# Fitting a helical minibinder to a DUF2513 domain-containing protein

This site on a DUF2513 domain-containing protein posed a problem of mixed chemistry. Its strands displayed aromatic and aliphatic side chains that invited burial, interspersed with polar and charged groups that needed either water or a partner. A 73-residue minibinder had to accommodate both. All structures and binding effects described here were computational predictions, not measurements.

Target sequence: MKFNPEIARDILLDIEELHQHPESFVFSTSEKFNRAKKYDIDSISYHCDKLAEAGYIKWEPQYASDVLYIGFIGGITYDGHQFLETVRSEKIWRETKARTKKLGVVTINILSQIASNIISEMINGPK

Starting binder: NKFRRVVKAFVQLVKGYDFDKDDHAQLKELLEEFVDAVEELKKNGGSDKEFEEAYEKFEKKVKKFIKEWLERQ

This is the structural model for those sequences.
């Protein structure tokens, strides 16, 4: 399954709104999400896996025979909040997506780096 | 907490059987019903007895499903 930056950002925005610290946000279907309910559960699970691997969310999936039965999201991490703030702006997000599309290979680390570079250019000007 | 333990135990129980895709869909639906019931009680300030009844209802439905599945094997 290919990584989709739009799905990752939608999940983070939804967790920010739905997660009630210190409890877990709990889901078994896409219907528990707001923005992310439009994606199939396998896409949501995959992107939660990637966000967790990046250290952006606390994620505990429960699988049986490769079927996601339930997901526990313990919240967005410090690094996850930093990433979300860089990509929250629609202006920065559009530019981030445009630059990552040209690369043809997209990871969370590449997204984070590109978003940070765009912010730096806004502050300091193009290099 | 009891909710997390019960759900994890249920998933471990499910792993012990050779359920097909249709069985998994039905078991997920049972789990969804349970999760929704618990969240509704939490949102509305449910009593300890109401929570206990939700857990018992889930347990009964799971036991019934597995019993019926075993009879089909």
């Amino acid at each position: 399954m290919k990584f989709n930056p739009e799905i990752a950002r939608d999940i983070l925005l939804d967790i920010e709104e739905l997660h009630q610290h210190p409890e877990s946000f709990v889901f078994s279907t896409s219907e528990k999400f707001n923005r992310a309910k439009k994606y199939d559960i396998d896409s949501i699970s995959y992107h939660c896996d990637k966000l967790a691997e990046a250290g952006y969310i606390k994620w505990e999936p429960q699988y049986a025979s490769d079927v996601l039965y339930i997901g526990f999201i313990g919240g967005i991490t410090y690094d996850g909040h930093q990433f979300l703030e860089t990509v929250r702006s629609e202006k920065i997000w559009r530019e981030t997506k445009a630059r990552t599309k040209k690369l043809g290979v997209v990871t969370i680390n590449i997204l984070s780096q590109i978003a940070s570079n765009i912010i730096s250019e806004m502050i300091n000007g193009p290099k | 907490n009891k909710f997390r333990r019960v759900v994890k135990a249920f998933v471990q129980l499910v792993k012990g059987y050779d359920f097909d895709k249709d069985d998994h869909a039905q078991l997920k639906e049972l789990l969804e019903e349970f999760v929704d019931a618990v969240e509704e009680l939490k949102k509305n300030g449910g009593s300890d007895k109401e929570f206990e009844e939700a857990y018992e209802k889930f347990e009964k439905k799971v036991k019934k499903f597995i019993k019926e599945w075993l009879e089909r094997q």

The binder's first helix lay along the target strands bearing E60, Q62, Y69 and F72. Its second ran from target Y69 past S28 and T29 toward K32 and E23. Each trial made substitutions in the best binder so far, the incumbent.

## Trial 1: V14→Y + H24→V

Binder V14 touched target A64 and Y69, while H24 lay against A64, S65, V67 and Y69 and hydrogen-bonded to that tyrosine. The variant was expected to be a much weaker binder and was discarded. It could not be placed reliably on the target. Valine cannot make histidine's hydrogen bond, and the new tyrosine may have crowded the same patch.

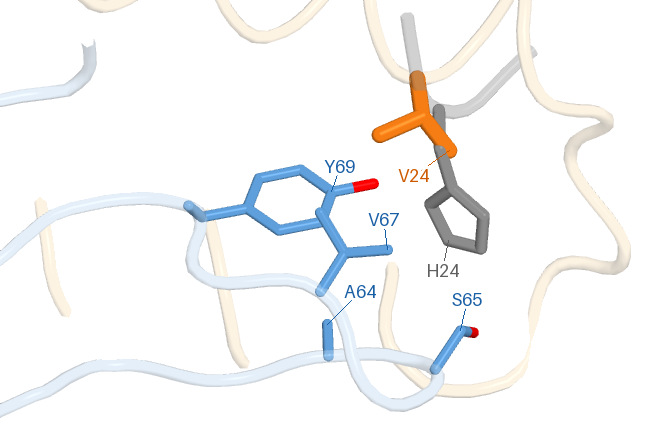
H24→V beside target A64, S65, V67 and Y69, with the old side chain gray, the new one orange and target residues blue. Here and below, any dashes link polar atoms that lie close in one sampled model; only those that persist from model to model count as bonds in the text.

## Trial 2: K15→R + K28→Y

Binder K15 rested on target A64; K28 touched Y69 and hydrogen-bonded to the backbone of target S28 and L68. A weaker binder was expected, so the incumbent stayed. R15 added a bond to the target's Y63 backbone, but Y28 kept the S28 bond without reaching L68. Lysine's flexible, charged tip may have suited those backbone groups better.

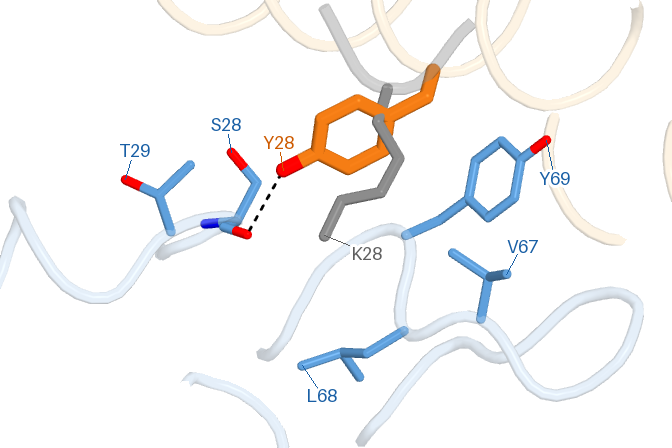
K28→Y with target S28, T29, V67, L68 and Y69.

## Trial 3: V7→L + V35→I

Binder V7 sat against target I70 and F72, whereas V35 only grazed V26, K32 and I70. This pair was expected to make a stronger binder and became the incumbent. L7 kept the same partners, I35 settled against target V26, and binder V11 gained contact with I70. Slightly larger aliphatic groups probably filled this hydrophobic patch better, although neither was tested alone.

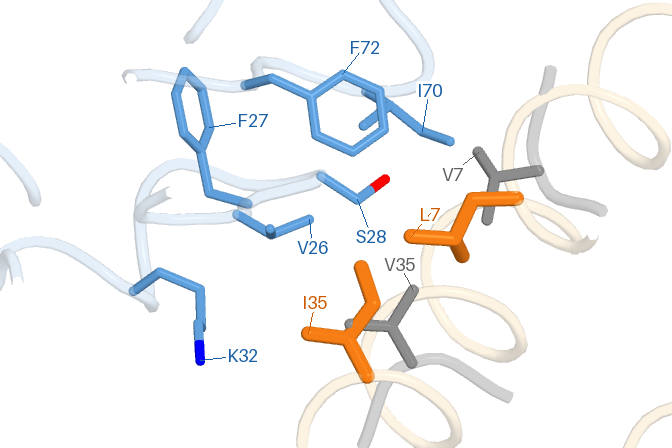
V7→L + V35→I among target V26, F27, S28, K32, I70 and F72.

## Trial 4: L27→I + E39→V

Binder L27 leaned on target Y69, and E39 formed a salt bridge with target K32. Expected binding was essentially unchanged, and the incumbent was retained. I27 still met Y69, while V39 had no lasting partner. The exchange of isomers seemed tolerable and the salt bridge dispensable, unless opposing effects cancelled.

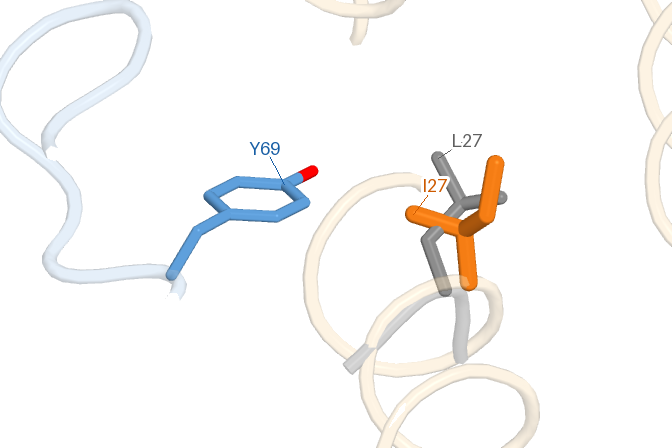
L27→I beside target Y69.

## Trial 5: L7→E + E32→H

Binder L7 covered target I70 and F72; E32 hydrogen-bonded to the backbone of target S28 and T29, and to the T29 side chain. The result was expected to be a far weaker binder and was rejected. E7 lost F72, and H32 bonded to S28 but no longer to T29. Both a charge against hydrophobic surface and a disrupted polar network were plausible costs.

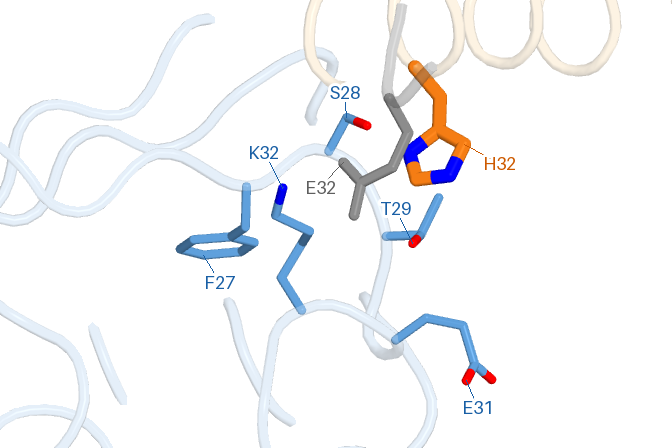
E32→H with target F27, S28, T29, E31 and K32.

## Trial 6: K8→W + E32→L

Binder K8 paired with target E60 and lay across Q62 and F72, while E32 held the target's S28–T29 loop. Predicted binding weakened sharply, leaving the incumbent in place. W8 merely brushed Q62, and L32 scarcely reached T29. Leucine cannot accept the loop's hydrogen bonds, and tryptophan apparently fitted poorly where a slender chain had lain.

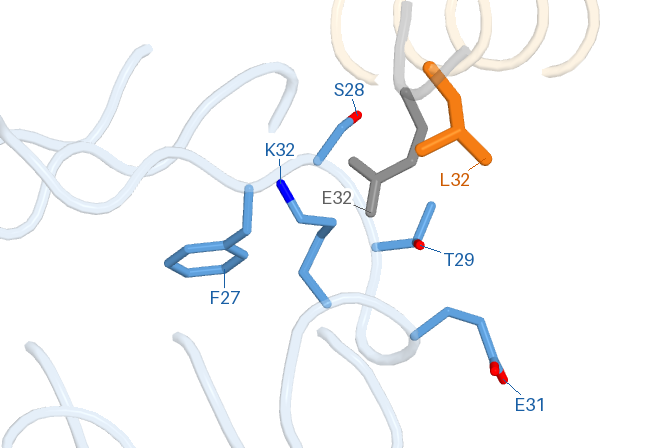
E32→L with target F27, S28, T29, E31 and K32.

## Trial 7: K21→S + L31→A

Binder K21 had no persistent target contact, but L31 touched target S28, Y69 and I70. The new incumbent was this variant, expected to be a stronger binder. S21 stayed clear of the target and A31 hardly touched it, yet binder K28 gained a backbone hydrogen bond with target S28, and I35 reached F27. Removing bulk may have let the second helix seat more closely, though serine could also have contributed.

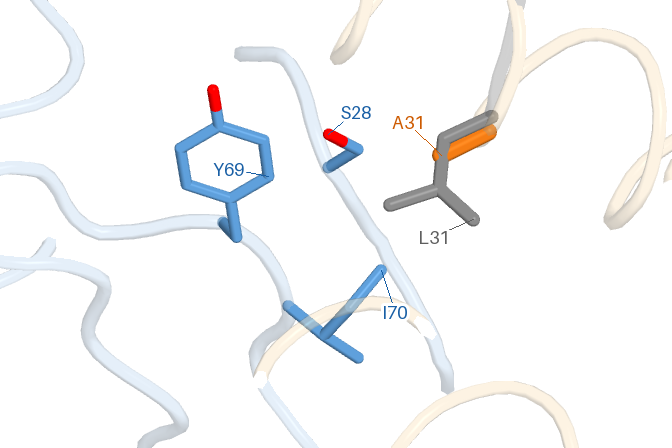
L31→A near target S28, Y69 and I70.

## Trial 8: F19→K + A31→M

Binder F19, in a loop, skimmed target Y69, and A31 lightly touched S28 and I70. The expectation was a much weaker binder, and neither substitution was kept. No dependable complex emerged. Methionine may have hindered close seating, but the similarly sized leucine had allowed a complex, so losing phenylalanine may also have disturbed the binder's own core.

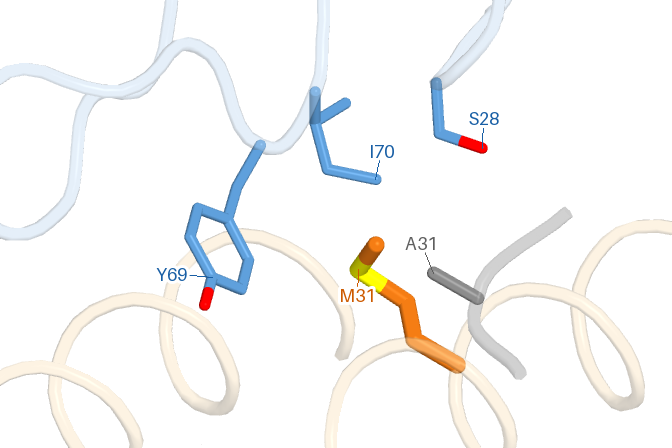
A31→M near target S28, Y69 and I70.

## Trial 9: L13→E + E39→D

Binder L13, in the first helix, lacked a regular target partner; E39 paired with target K32. Together the substitutions were expected to give a stronger binder, and both were carried forward. E13 remained off the interface, and D39 preserved the salt bridge. These contacts did not explain the gain.

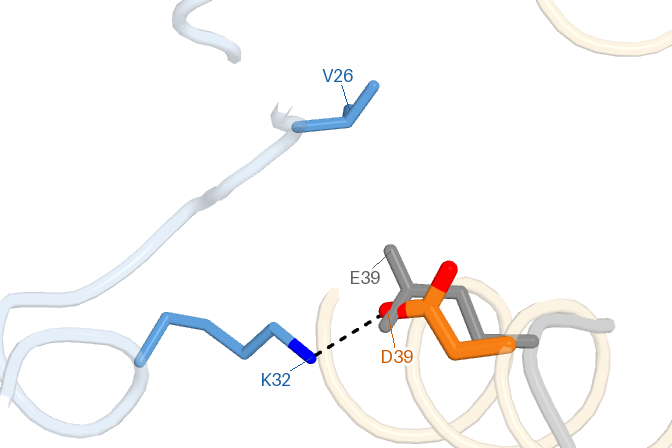
E39→D with target V26 and K32.

## Trial 10: V11→F + K15→I

Binder V11 nestled among target Q62, Y69 and I70, with K15 resting on A64. This design was expected to be a far weaker binder than the incumbent and was dropped. F11 reached Y63 and A64 but left I70, while I15 nearly lost A64. The ring was probably too large for valine's niche, despite its new neighbours.

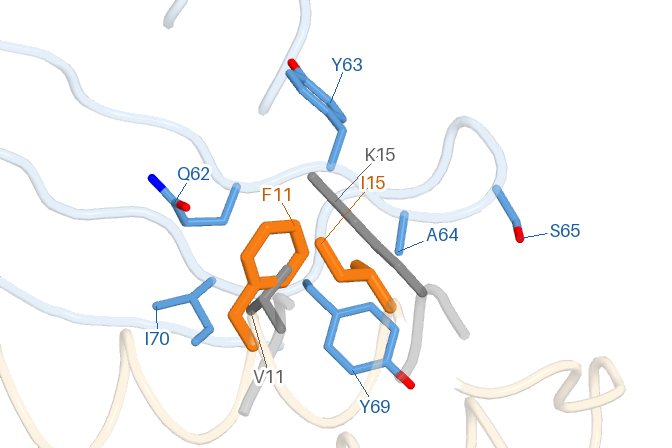
V11→F + K15→I with target Q62, Y63, A64, S65, Y69 and I70.

## Trial 11: K8→H + K28→V

Binder K8 bridged to target E60, and K28 bonded to the backbone of target S28 and L68. A much weaker binder was predicted, so the incumbent stood. The binder shifted, neither new residue held a target contact, and V11 lost Y69 and I70. The lysines' reach may have helped keep both helices in register.

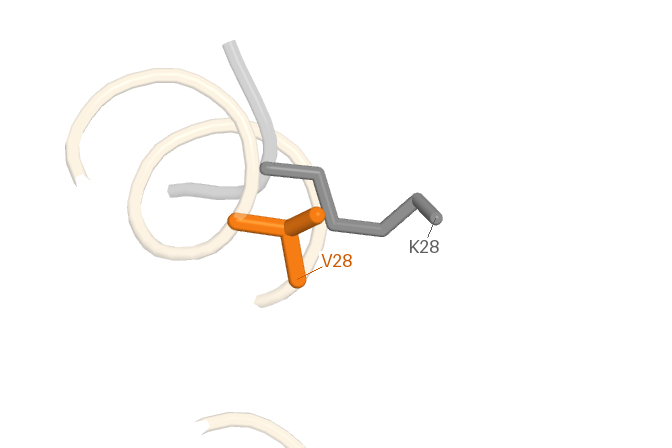
K28→V, with the old binder laid onto the new pose and no target residue near enough to draw.

## Trial 12: K15→W + A31→T

Binder K15 touched target A64, while A31 sat just within reach of S28 and I70. The variant, expected to be a weaker binder, was set aside. W15 spread over target Y63, A64 and S65 and bonded to the Y63 backbone; T31 met S28, but binder V11 lost I70. Added bulk at either position may have eased the helices away from the strands.

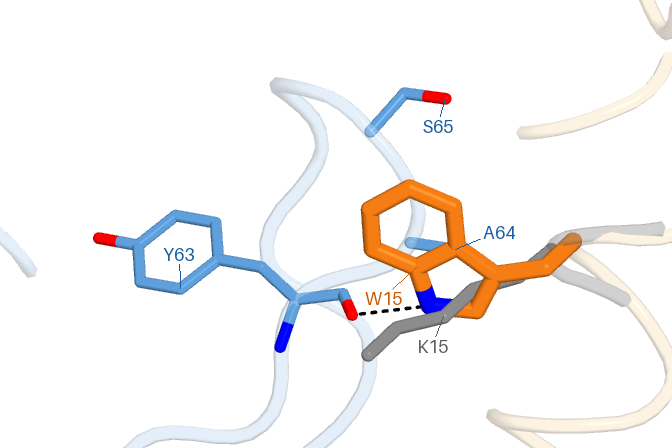
K15→W beside target Y63, A64 and S65.

## Trial 13: K8→L + D39→E

Binder K8 and D39 formed salt bridges with target E60 and K32, respectively. The design was expected to be neither a stronger nor a weaker binder to any real degree, and the incumbent remained. L8 gave up the bridge but kept contact with Q62 and F72, while E39 still paired with K32. Aliphatic contact, rather than charge, therefore seemed the main requirement at position 8.

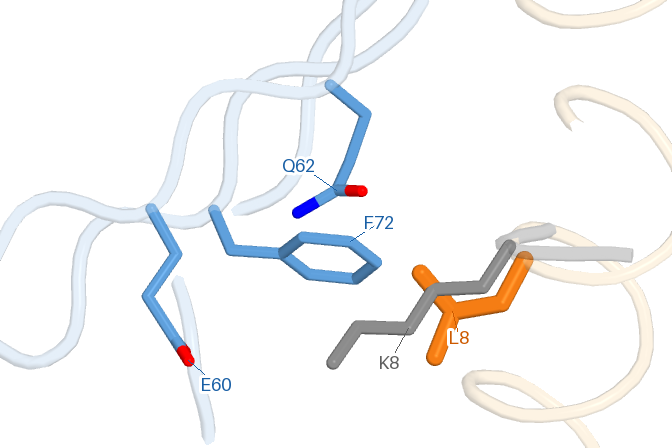
K8→L with target E60, Q62 and F72.

## Trial 14: K15→F + L27→E

Binder K15 adjoined target A64, and L27 lay against Y69. Expected binding fell steeply, and the pair was rejected. The binder's position became uncertain. A carboxylate beside the tyrosine ring, where leucine and isoleucine had both been tolerated, was a likely burden, although phenylalanine could have shared the blame.

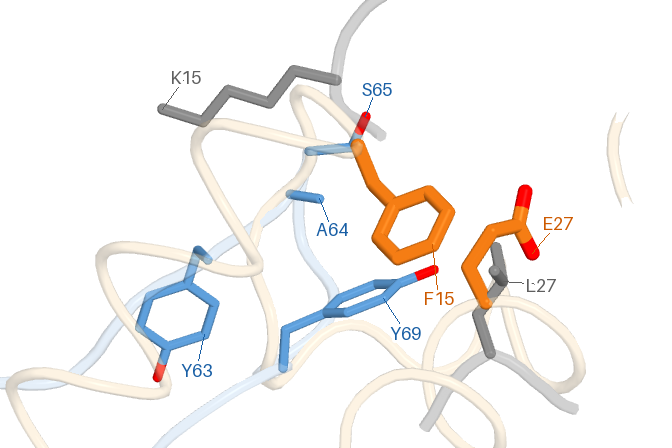
K15→F + L27→E laid onto the earlier pose, with target Y63, A64, S65 and Y69.

## Trial 15: K8→Y + H24→V

Binder K8 spanned target E60, Q62 and F72; H24 touched V67 and hydrogen-bonded to Y69. The incumbent survived, because the variant was expected to be a much weaker binder. No trustworthy arrangement was found. This echoed earlier results with rings at position 8 and valine at 24, without separating their effects.

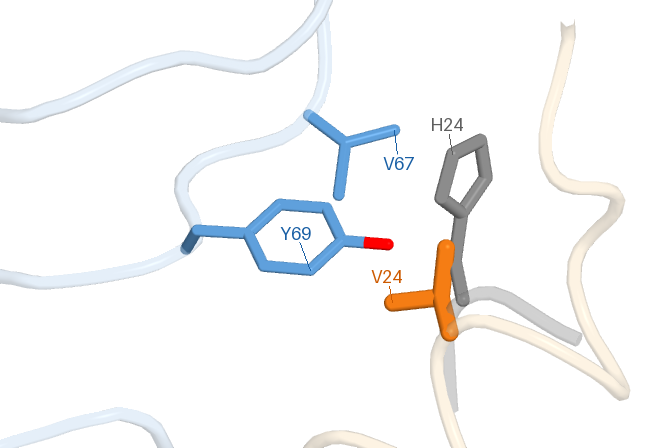
H24→V laid onto the earlier pose, with target V67 and Y69.

## Trial 16: V11→L + I35→H

Binder V11 contacted target Q62, Y69 and I70, while I35 lay against V26, F27 and K32. These substitutions were expected to yield a far weaker binder and were not adopted. L11 lost I70, H35 retained only V26, and the bridge from binder K8 to target E60 disappeared. Leucine probably fitted valine's niche poorly, and polar histidine may have been ill-suited to the hydrophobic patch.

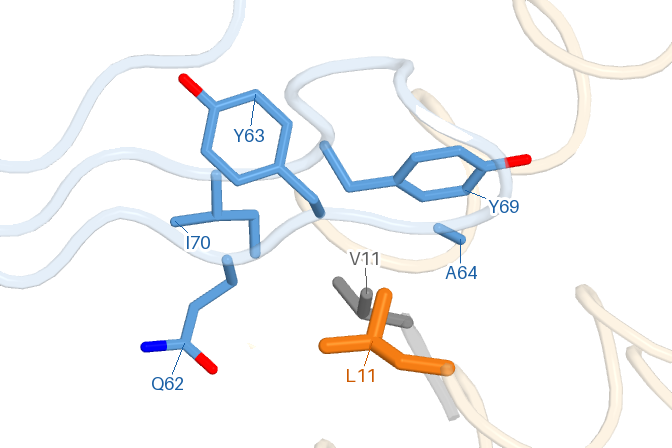
V11→L with target Q62, Y63, A64, Y69 and I70.

## What the target wants

The best design came from trial 9 and carried V7→L + L13→E + K21→S + L31→A + V35→I + E39→D. It had a confidently modelled interface and was expected to be a much stronger binder than the start.

Final binder: NKFRRVLKAFVQEVKGYDFDSDDHAQLKELAEEFIDAVDELKKNGGSDKEFEEAYEKFEKKVKKFIKEWLERQ

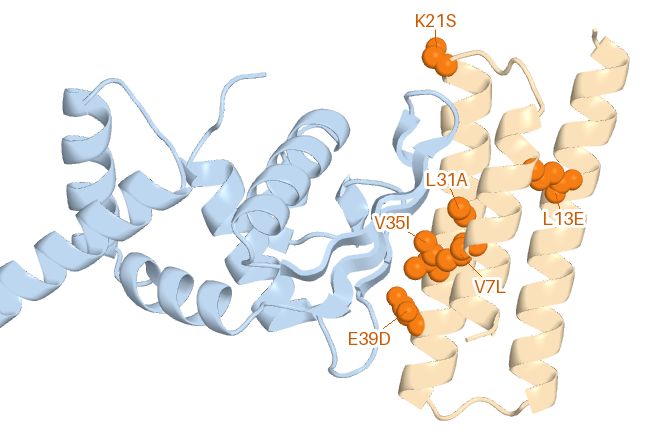
The whole final complex, with the target pale blue, the binder pale orange and side chains differing from the start as orange spheres.

Because substitutions came in pairs, individual preferences remained inferences. The predictions favored well-fitted aliphatic side chains on the target's strands: binder L7 on I70 and F72, I35 on V26 and F27, compact V11 on Y69 and I70, and leucine or isoleucine at 27 against Y69. Small alanine was favored at binder position 31, and lysine or leucine at 8.

Among polar contacts, they favored keeping binder H24 bonded to target Y69, K28 to the S28 and L68 backbone, and E32 to the S28–T29 loop. The salt bridges from binder positions 8 and 39 appeared more negotiable.

The predictions disfavored designs with acids at binder positions 7 or 27, rings at 8, histidine at 35, or larger residues at 11 or 31. No design replacing K15 improved, even when it added contacts with the target.